A tyrosine stands out at this binding site, carried on a loop beside strands rich in isoleucine. The target is a mammalian galectin-9-like protein, possibly a single domain of it, and the binder is an antibody Fv. Every structure and binding outcome here was computed, and none was measured.

Target: MAQASYTNPVVSITGIIQGGLQVGHKITITGTVRPSGGNRFAVNFQTGYNDNDIAFHFNPRFEEGGYVVCNTKQKGSWGPEERMIQFPFQRGSSFELCFHVKSSEFKVTVNGKPFMEYAHRVPFNPVDTICITGIVKLSSIKFQI

Starting design: VH: QVQLVQSGAEVKKPGSSVKVSCKASGGIVSSLVISWVRQAPGQGLEWMGWILSLYGKTNYAQKFQGRVIITADESSNTAYMELNSLKSEDTAVYYCAKAVTDRIELIPFFDWYRFDIWGQGTMVTVSS VL: DIVLTQTPLSLPVSLGDQASISCRSSQSLLSLTGDNLLHWYLQKPGQSPKLLIYKASNRFSGVPDRFSGSGSGTDFTLKISRVEAEDLGVYFCSQISNNLLVTFGAGTKLELK

Predicted structure:
């Protein structure tokens, strides 16, 4: 049986953050998880338009009961994964996903509830790009200071 | 409505440089995404690069990386494309074009993948 | 890089004919907003390109309703229900990649038989 694989992502959406990421910035993404067409979506806080330098990779996976993988990529190389088994996303359902930049971590909420914190592994002020890919249909991206 | 007016035709020798201007009116050049596209005689469209100077961002097609410099001057409301080390193959009409973007709060939500306003074109002829 | 393949490269017609132009992408152009990020331009002889259709199926301001775009994902079509003399020229499809790099199809020349 041929396994479906996610080798060519759905067209991503790329946003440019003027002046780089700063403490107090809040990025709110609303959308709907698609019922089919793959098993994963990702939000990258990155430097530049390619995926070589990602300060925070946030990757929900609709696999094995659902889990979220978080990581950092430096010069094309991934660091160690942080996995969250608590899974607040559901196929076909709408969501509100918020990233709040704090001095020592990213604070993540899902549907208005605290979900996780990701300690900064690299400086966040070079982050000038947000890239979203995968099995979502986006309704809005809101950037607040 | 935004309008883009380009500088006049130029004749250049191989090895020299050209700097084509694209003056905007009806909008502020630094807040626009300005692309440069060229067309050799009888050929298709070839994208060279874009600038969004408000964000300090440029992007160049690999073919032109190292030879093209795209800039914008806010005081004159003008974008520029400079192409160095000219060859006869660089003979073309050079266009500037404005992309459309949507903004959602402080992050542009990019729908900028289309060029709704084009300059009239600038013929650059490279011959000895 | 995303490759756009247009067919045919030349399309001879008589005035009043229906015309159909294909653009095939090497990767899906369906965006996360649900839009297909494929655009069509017409370049009439001696003129700058002009935007015709955006996001696969939306007519730009001032474009007559005899022009229609369709398709999703990788396969897109531009149709002209009744060709007029002012429709003659070269049609280009275009897209932007994930790395914010723009590409154009090679063009389809719509010309009289």
């Amino acid at each position: 049986m041929a396994q479906a694989s996610y080798t060519n992502p759905v067209v991503s959406i790329t946003g440019i953050i003027q002046g780089g990421l700063q403490v107090g910035h809040k990025i709110t993404i609303t959308g709907t998880v698609r019922p089919s067409g793959g098993n994963r979506f990702a939000v990258n806080f990155q430097t530049g338009y390619n995926d070589n330098d990602i300060a925070f990779h946030f990757n929900p996976r609709f696999e094995e009961g659902g889990y979220v993988v978080c990581n950092t990529k430096q010069k094309g190389s991934w660091g160690p994964e942080e996995r969250m088994i608590q899974f607040p996303f559901q196929r076909g359902s709408s969501f509100e996903l918020c990233f709040h930049v704090k001095s020592s971590e990213f604070k993540v909420t899902v549907n208005g509830k605290p979900f996780m914190e990701y300690a900064h592994r690299v400086p966040f002020n070079p982050v000038d790009t947000i890239c979203i890919t995968g099995i979502v249909k986006l309704s809005s991206i809101k950037f607040q200071i | 409505q935004v309008q883009l007016v380009q500088s006049g035709a130029e004749v250049k020798k191989p090895g020299s440089s050209v700097k084509v201007s694209c003056k905007a009116s009806g909008g502020i050049v630094s807040s626009l995404v300005i692309s440069w596209v060229r067309q050799a005689p009888g050929q298709g469209l070839e994208w060279m690069g874009w600038i969004l100077s408000l964000y300090g961002k440029t992007n160049y097609a690999q073919k032109f990386q190292g030879r093209v410099i795209i800039t914008a001057d806010e005081s004159s409301n003008t974008a520029y494309m400079e192409l160095n080390s000219l060859k006869s193959e660089d003979t073309a009409v050079y266009y500037c074009a404005k992309a459309v973007t949507d903004r959602i709060e402080l992050i542009p939500f990019f729908d900028w993948y289309r060029f709704d306003i084009w300059g009239q074109g600038t013929m650059v002829t490279v011959s000895s | 890089d995303i490759v756009l393949t247009q067919t045919p490269l030349s399309l001879p017609v008589s005035l009043g004919d229906q015309a159909s132009i294909s653009c095939r992408s090497s990767q899906s152009l369906l965006s996360l907003t649900g839009d297909n990020l494929l655009h069509w331009y017409l370049q009439k002889p001696g003129q700058s390109p002009k935007l015709l259709i955006y996001k696969a199926s939306n007519r730009f301001s001032g474009v007559p309703d005899r022009f229609s775009g369709s398709g999703s994902g990788t396969d897109f079509t531009l149709k002209i229900s009744r060709v007029e003399a002012e429709d003659l020229g070269v049609y280009f499809c275009s897209q932007i990649s994930n790395n914010l790099l723009v590409t154009f199809g090679a063009g389809t020349k719509l010309e009289l038989k």

Numbering runs sequentially along each chain rather than following an antibody scheme. At the outset, CDR-H2 lay against the target's Ile16 and Tyr49 and formed a salt bridge with its Asp128. CDR-H3 covered hydrophobic strand residues, while the VL loops met the stretch around the target's Ile13. This design was the first lead.

## Trial 1: VH 50 and 55

With glycine in place of VH Trp50 and tryptophan in place of VH Tyr55, the design was predicted to perform far worse than the current lead. Trp50 had rested against the target's Tyr49, and Tyr55 against its Ile16, Ile17 and Gln18. The variant could not be placed reliably, so lost aromatic contact and added bulk both remained possible causes.

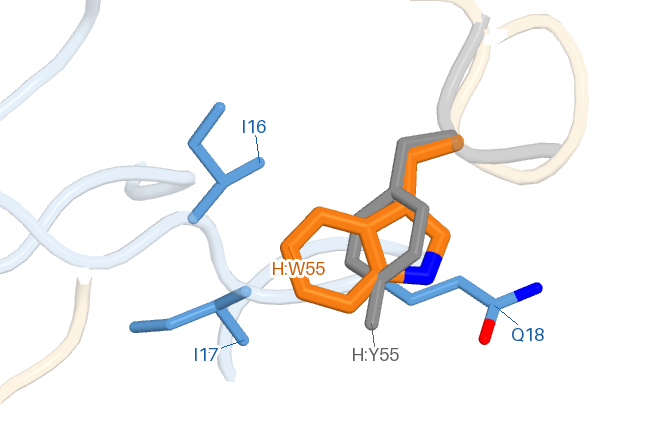
Tryptophan (orange) in place of VH Tyr55 (gray), overlaid on the earlier pose with target Ile16, Ile17 and Gln18 (blue). Throughout, dashed lines are the polar contacts of just the one model drawn; the text counts only contacts that most of the models share.

## Trial 2: VH 112 and VL 100

The predicted outcome for tyrosine in place of VH Trp112 and asparagine in place of VL Leu100 was a large loss. Again, no dependable pose emerged. Trp112 had only grazed the target's Ile16, whereas Leu100 had nestled against its Thr14 and Tyr49. That made the polar replacement for leucine the likelier culprit.

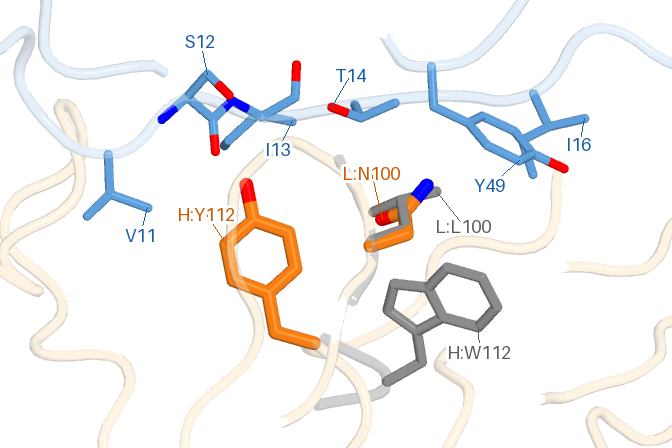
Asparagine at VL 100 and tyrosine at VH 112, overlaid on the earlier pose near target Thr14, Ile16 and Tyr49.

## Trial 3: VH 108 and VL 99

The computed verdict on valine in place of VH Pro108 and aspartate in place of VL Asn99 was greatly improved binding. Proline had only brushed the target's Gly15 and Ile16, but valine formed a backbone hydrogen bond with Ile16. Proline lacks an amide hydrogen, so replacing it plausibly helped CDR-H3 pair with the target strand. VL 99 stayed peripheral, though its share of the gain was not isolated.

Elsewhere, VH Trp50 reached the target's Ile16, and VH Arg103 hydrogen-bonded to its Gln18. Both swaps were carried forward.

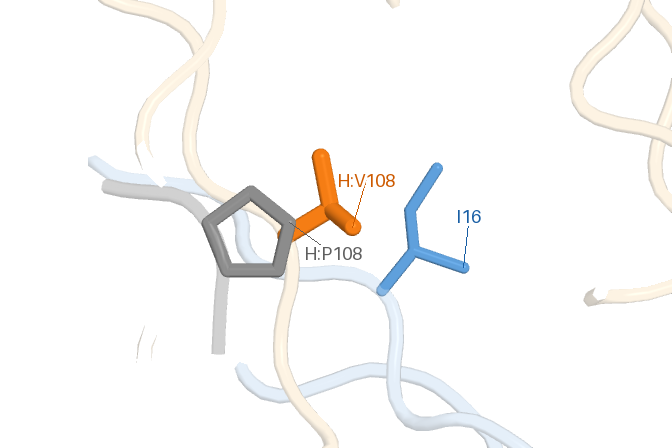
Valine in place of VH Pro108, with target Ile16.

## Trial 4: VH 108 and VL 32

Threonine in place of VH Val108, with serine in place of VL Leu32, gave essentially no change in predicted affinity. Threonine kept the backbone bond to the target's Ile16. Serine gave up leucine's contacts with the target's Ile13, Ile132, Thr133 and Leu138, including a backbone bond to Leu138, and nearby VL hydrogen bonds vanished too. The contacts did not explain why this cost so little, and the lead stood.

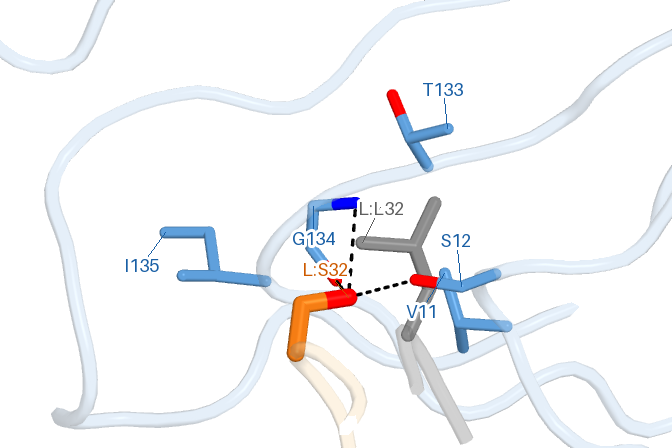
Serine in place of VL Leu32, with the old binder overlaid on the new pose near target Val11, Ser12 and Thr133.

## Trial 5: VH 103 and VL 29

Lysine in place of VH Arg103, with arginine in place of VL Leu29, was neutral for predicted binding. Lysine lost the hydrogen bond to the target's Gln18, suggesting that bond was dispensable, although VL Leu32 gained contacts that may have compensated. Position 29 merely skimmed the target's Val11 either way. Neither swap was kept.

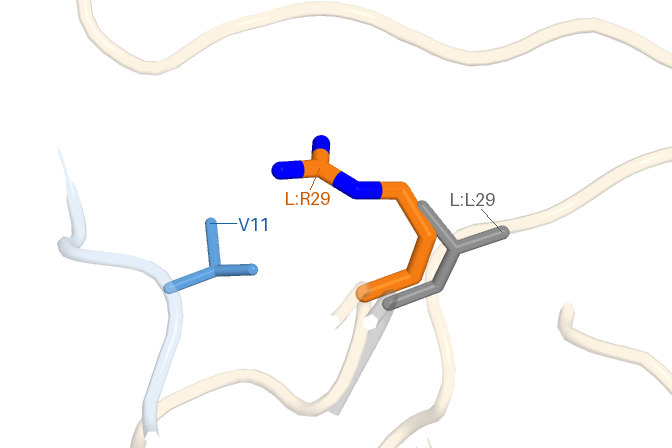
Arginine in place of VL Leu29, with target Val11.

## Trial 6: VL 30 and 32

With isoleucine in place of VL Leu30 and phenylalanine in place of VL Leu32, the binder was expected to bind far less avidly. Position 30 retained its backbone bond to the target's Val11. Phenylalanine still reached the hydrophobic patch, but traded the backbone bond with the target's Leu138 for one with its Arg34. The ring may have been too bulky to sit as leucine had.

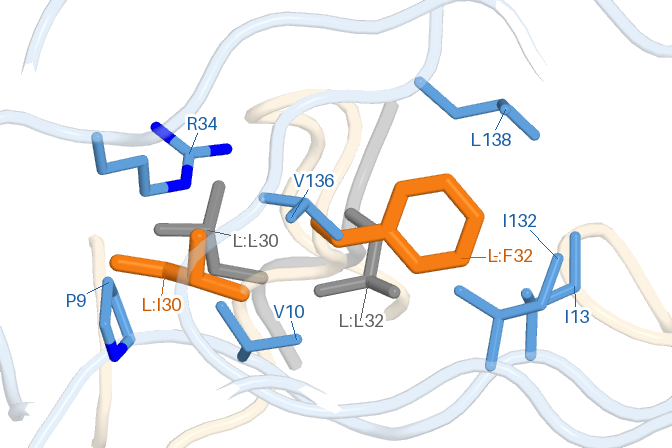
Phenylalanine at VL 32 and isoleucine at VL 30, with target Ile13, Arg34, Ile132, Val136 and Leu138.

## Trial 7: VH 54 and VL 37

The form with isoleucine in place of VH Leu54 and methionine in place of VL Leu37 performed worse than the current lead in the predictions. Leu54 had leaned on the target's Gln18, which isoleucine hardly reached, perhaps because it branches closer to the backbone. VH Arg103 also let go of Gln18, and VL 37 lost its faint contact with the target's Val11.

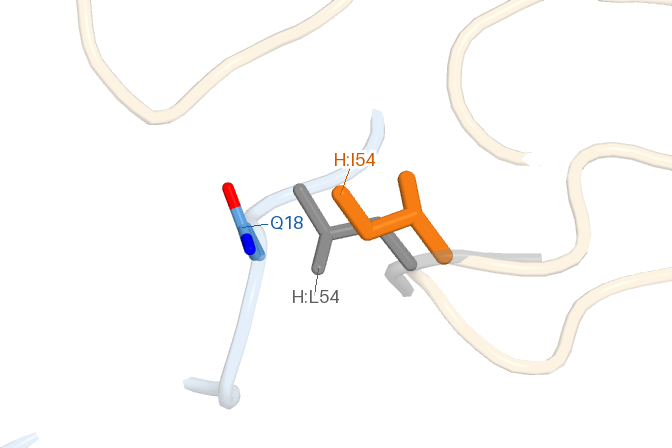
Isoleucine in place of VH Leu54, with target Gln18.

## Trial 8: VH 58 and 106

For glycine in place of VH Thr58 and tyrosine in place of VH Leu106, the modelled outcome was a loss. The backbone bonds from 58 to the target's Tyr49 and from 106 to its Gln18 both survived. Tyrosine still met the target's Phe143 and Ile145, but no longer nestled against Gln18, which also lost its bond to VH Arg103. A poorer fit at 106 or a floppier CDR-H2 could have been responsible.

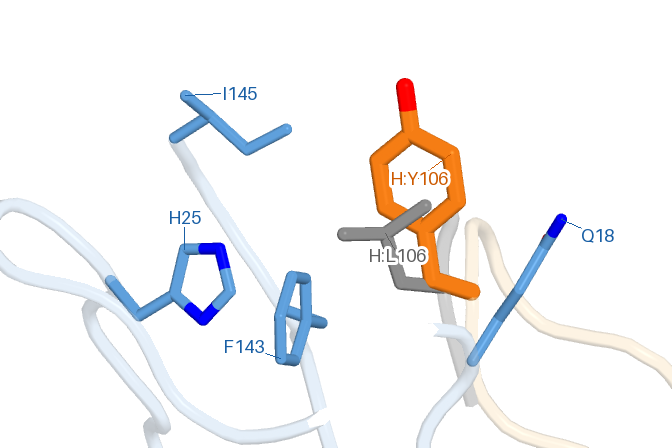
Tyrosine in place of VH Leu106, with target Gln18, His25, Phe143 and Ile145.

## Trial 9: VH 106 and VL 30

The verdict on glycine in place of VH Leu106 and methionine in place of VL Leu30 was sharply reduced predicted binding. Glycine kept the backbone bond to the target's Gln18 but had no side chain to cover Phe143 and Ile145. Methionine lost the bond to the target's Val11, the pose shifted, and CDR-H2 shed contacts. Leucine's shape probably mattered at 106, though neither swap was tested alone.

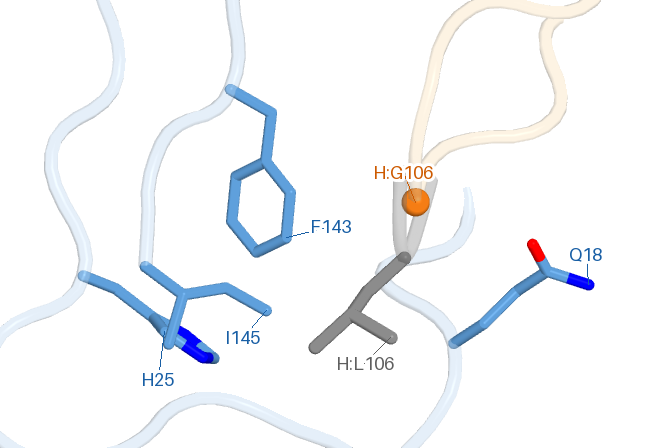
Glycine in place of VH Leu106, with target Gln18, His25, Phe143 and Ile145.

## Trial 10: VL 32

Valine in place of VL Leu32 left computed affinity about where it was. It preserved the backbone bond to the target's Leu138, added one to Val11, and exchanged contact with Ile132 for Ser12 and Val136. A smaller aliphatic side chain apparently served this patch equally well, and the lead kept leucine.

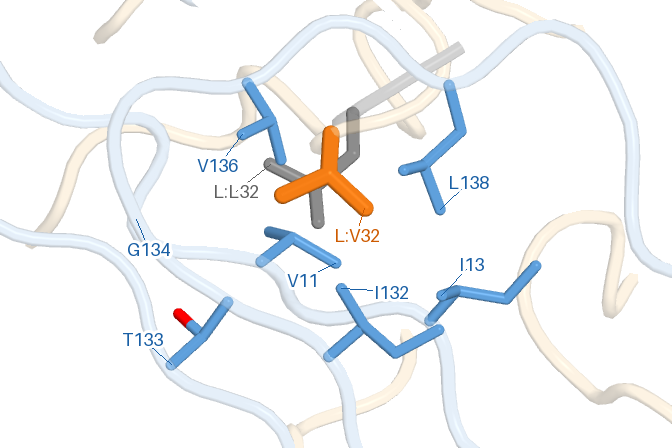
Valine in place of VL Leu32, with target Val11, Ile13, Ile132, Thr133, Val136 and Leu138.

## Trial 11: VL 32

Serine in place of VL Leu32, this time alone, was strongly unfavorable for predicted binding. No reliable pose was found. A small polar side chain would cover the target's Ile13, Ile132 and Leu138 poorly, yet the same swap had been tolerated alongside threonine at VH 108. Its cost therefore seemed to depend on context, in a way the contacts left unexplained.

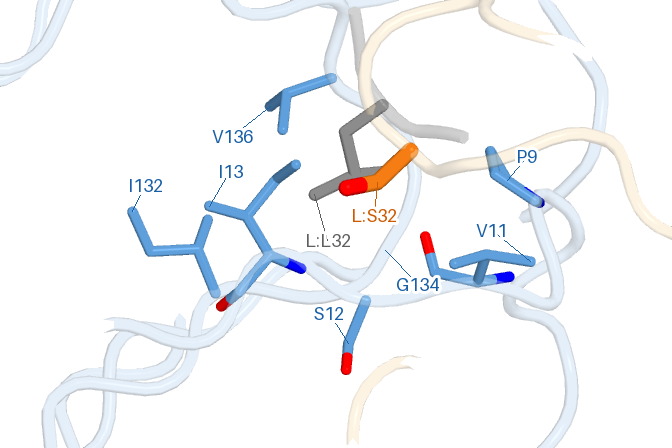
Serine in place of VL Leu32, overlaid on the earlier pose near target Val11, Ile13, Ile132 and Val136.

## Trial 12: VH 105 and VL 101

With glycine in place of VH Glu105 and threonine in place of VL Leu101, the binder was predicted to bind more avidly. Glutamate had lain against the target's Phe143, which glycine scarcely met, and VL 101 had no persistent target contact in either form. Removing a charge beside a hydrophobic ring may have helped, but no new contact explained the gain. Both swaps joined the lead.

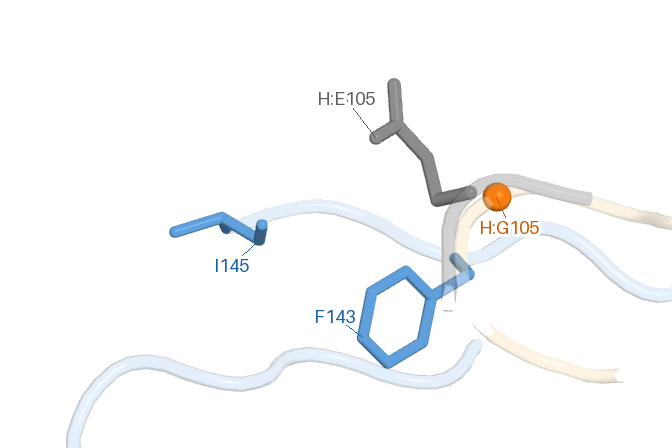
Glycine in place of VH Glu105, with target Phe143 and Ile145.

## Trial 13: VH 110

The form with leucine in place of VH Phe110 was modelled to perform worse than the current lead. Phenylalanine had covered the target's Ile16 and made a backbone bond with its Thr14. Leucine lost both, and VH Thr58 lost its bond to the target's Tyr49. The ring may have helped seat the loop against the strand.

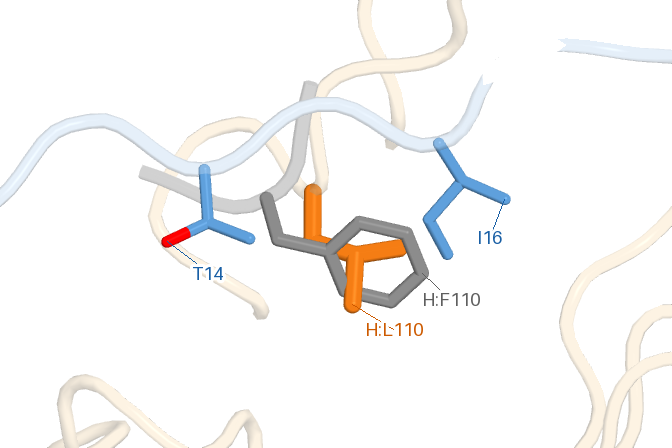
Leucine in place of VH Phe110, with target Thr14 and Ile16.

## Trial 14: VH 112

The predicted outcome for glycine in place of VH Trp112 was a gain. Tryptophan no longer had any lasting target contact in the current lead, and glycine made none. The benefit was presumably indirect, perhaps giving CDR-H3 more room to settle. The swap was carried forward.

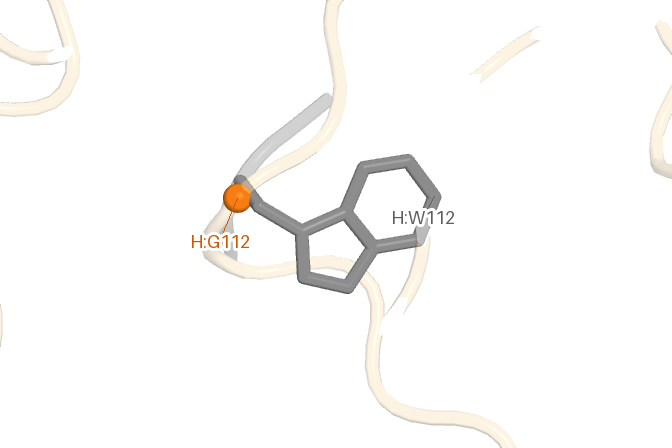
Glycine in place of VH Trp112, with no target residue close enough to draw.

## Trial 15: VH 110 and VL 30

The computed verdict on tyrosine in place of VH Phe110 and glutamine in place of VL Leu30 was greatly reduced binding. Tyrosine kept phenylalanine's contacts with the target's Thr14 and Ile16, and glutamine made a backbone bond to Val11, which leucine by then only grazed. VH Thr58 again lost its bond to the target's Tyr49, but that hardly explained so large a drop. Added polarity near hydrophobic surface may have been costly at either position.

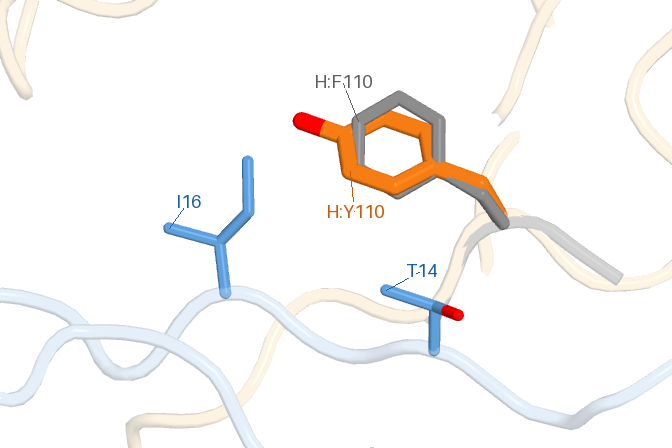
Tyrosine in place of VH Phe110, with target Thr14 and Ile16.

## What the target wants

The best design came from trial 14 and was predicted to bind far better than the start, with a confidently modelled interface. It carried Gly105, Val108 and Gly112 in VH, and Asp99 and Thr101 in VL.

Final design: VH: QVQLVQSGAEVKKPGSSVKVSCKASGGIVSSLVISWVRQAPGQGLEWMGWILSLYGKTNYAQKFQGRVIITADESSNTAYMELNSLKSEDTAVYYCAKAVTDRIGLIVFFDGYRFDIWGQGTMVTVSS VL: DIVLTQTPLSLPVSLGDQASISCRSSQSLLSLTGDNLLHWYLQKPGQSPKLLIYKASNRFSGVPDRFSGSGSGTDFTLKISRVEAEDLGVYFCSQISNDLTVTFGAGTKLELK

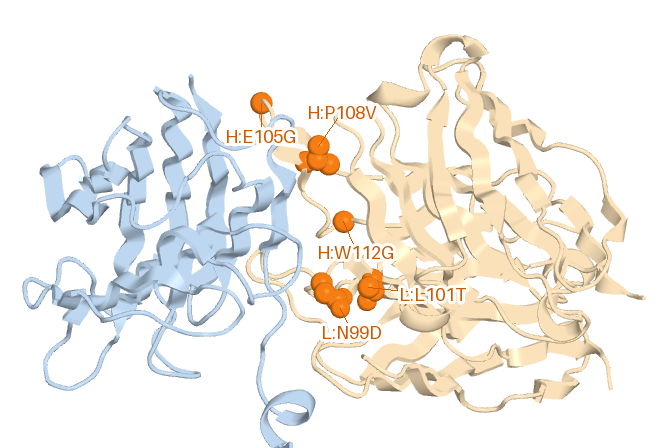
The final complex, with the target pale blue, the binder pale orange and side chains that differ from the start as orange spheres.

The predictions favor a CDR-H3 that pairs with the target's backbone, through VH 106, 108 and 110 meeting Gln18, Ile16 and Thr14. They favor leucine at 106, a residue with a free amide hydrogen such as valine at 108, and phenylalanine at 110. Between these, VH Ile107 and Phe109 covered the target's hydrophobic strands, while VH 105 and 112 needed no side chain.

Around that core, the predictions favor leucine or valine at VL 32 for the target's Ile13 and Leu138, and retaining VH Trp50 and VL Leu100 against its Tyr49. The salt bridge from VH Lys57 to the target's Asp128 persisted but was never tested. Best avoided, bearing in mind that most swaps came in pairs, are proline at VH 108, a bulky ring or small polar residue at VL 32, and stripping away the side chains that cover the target's hydrophobic surface.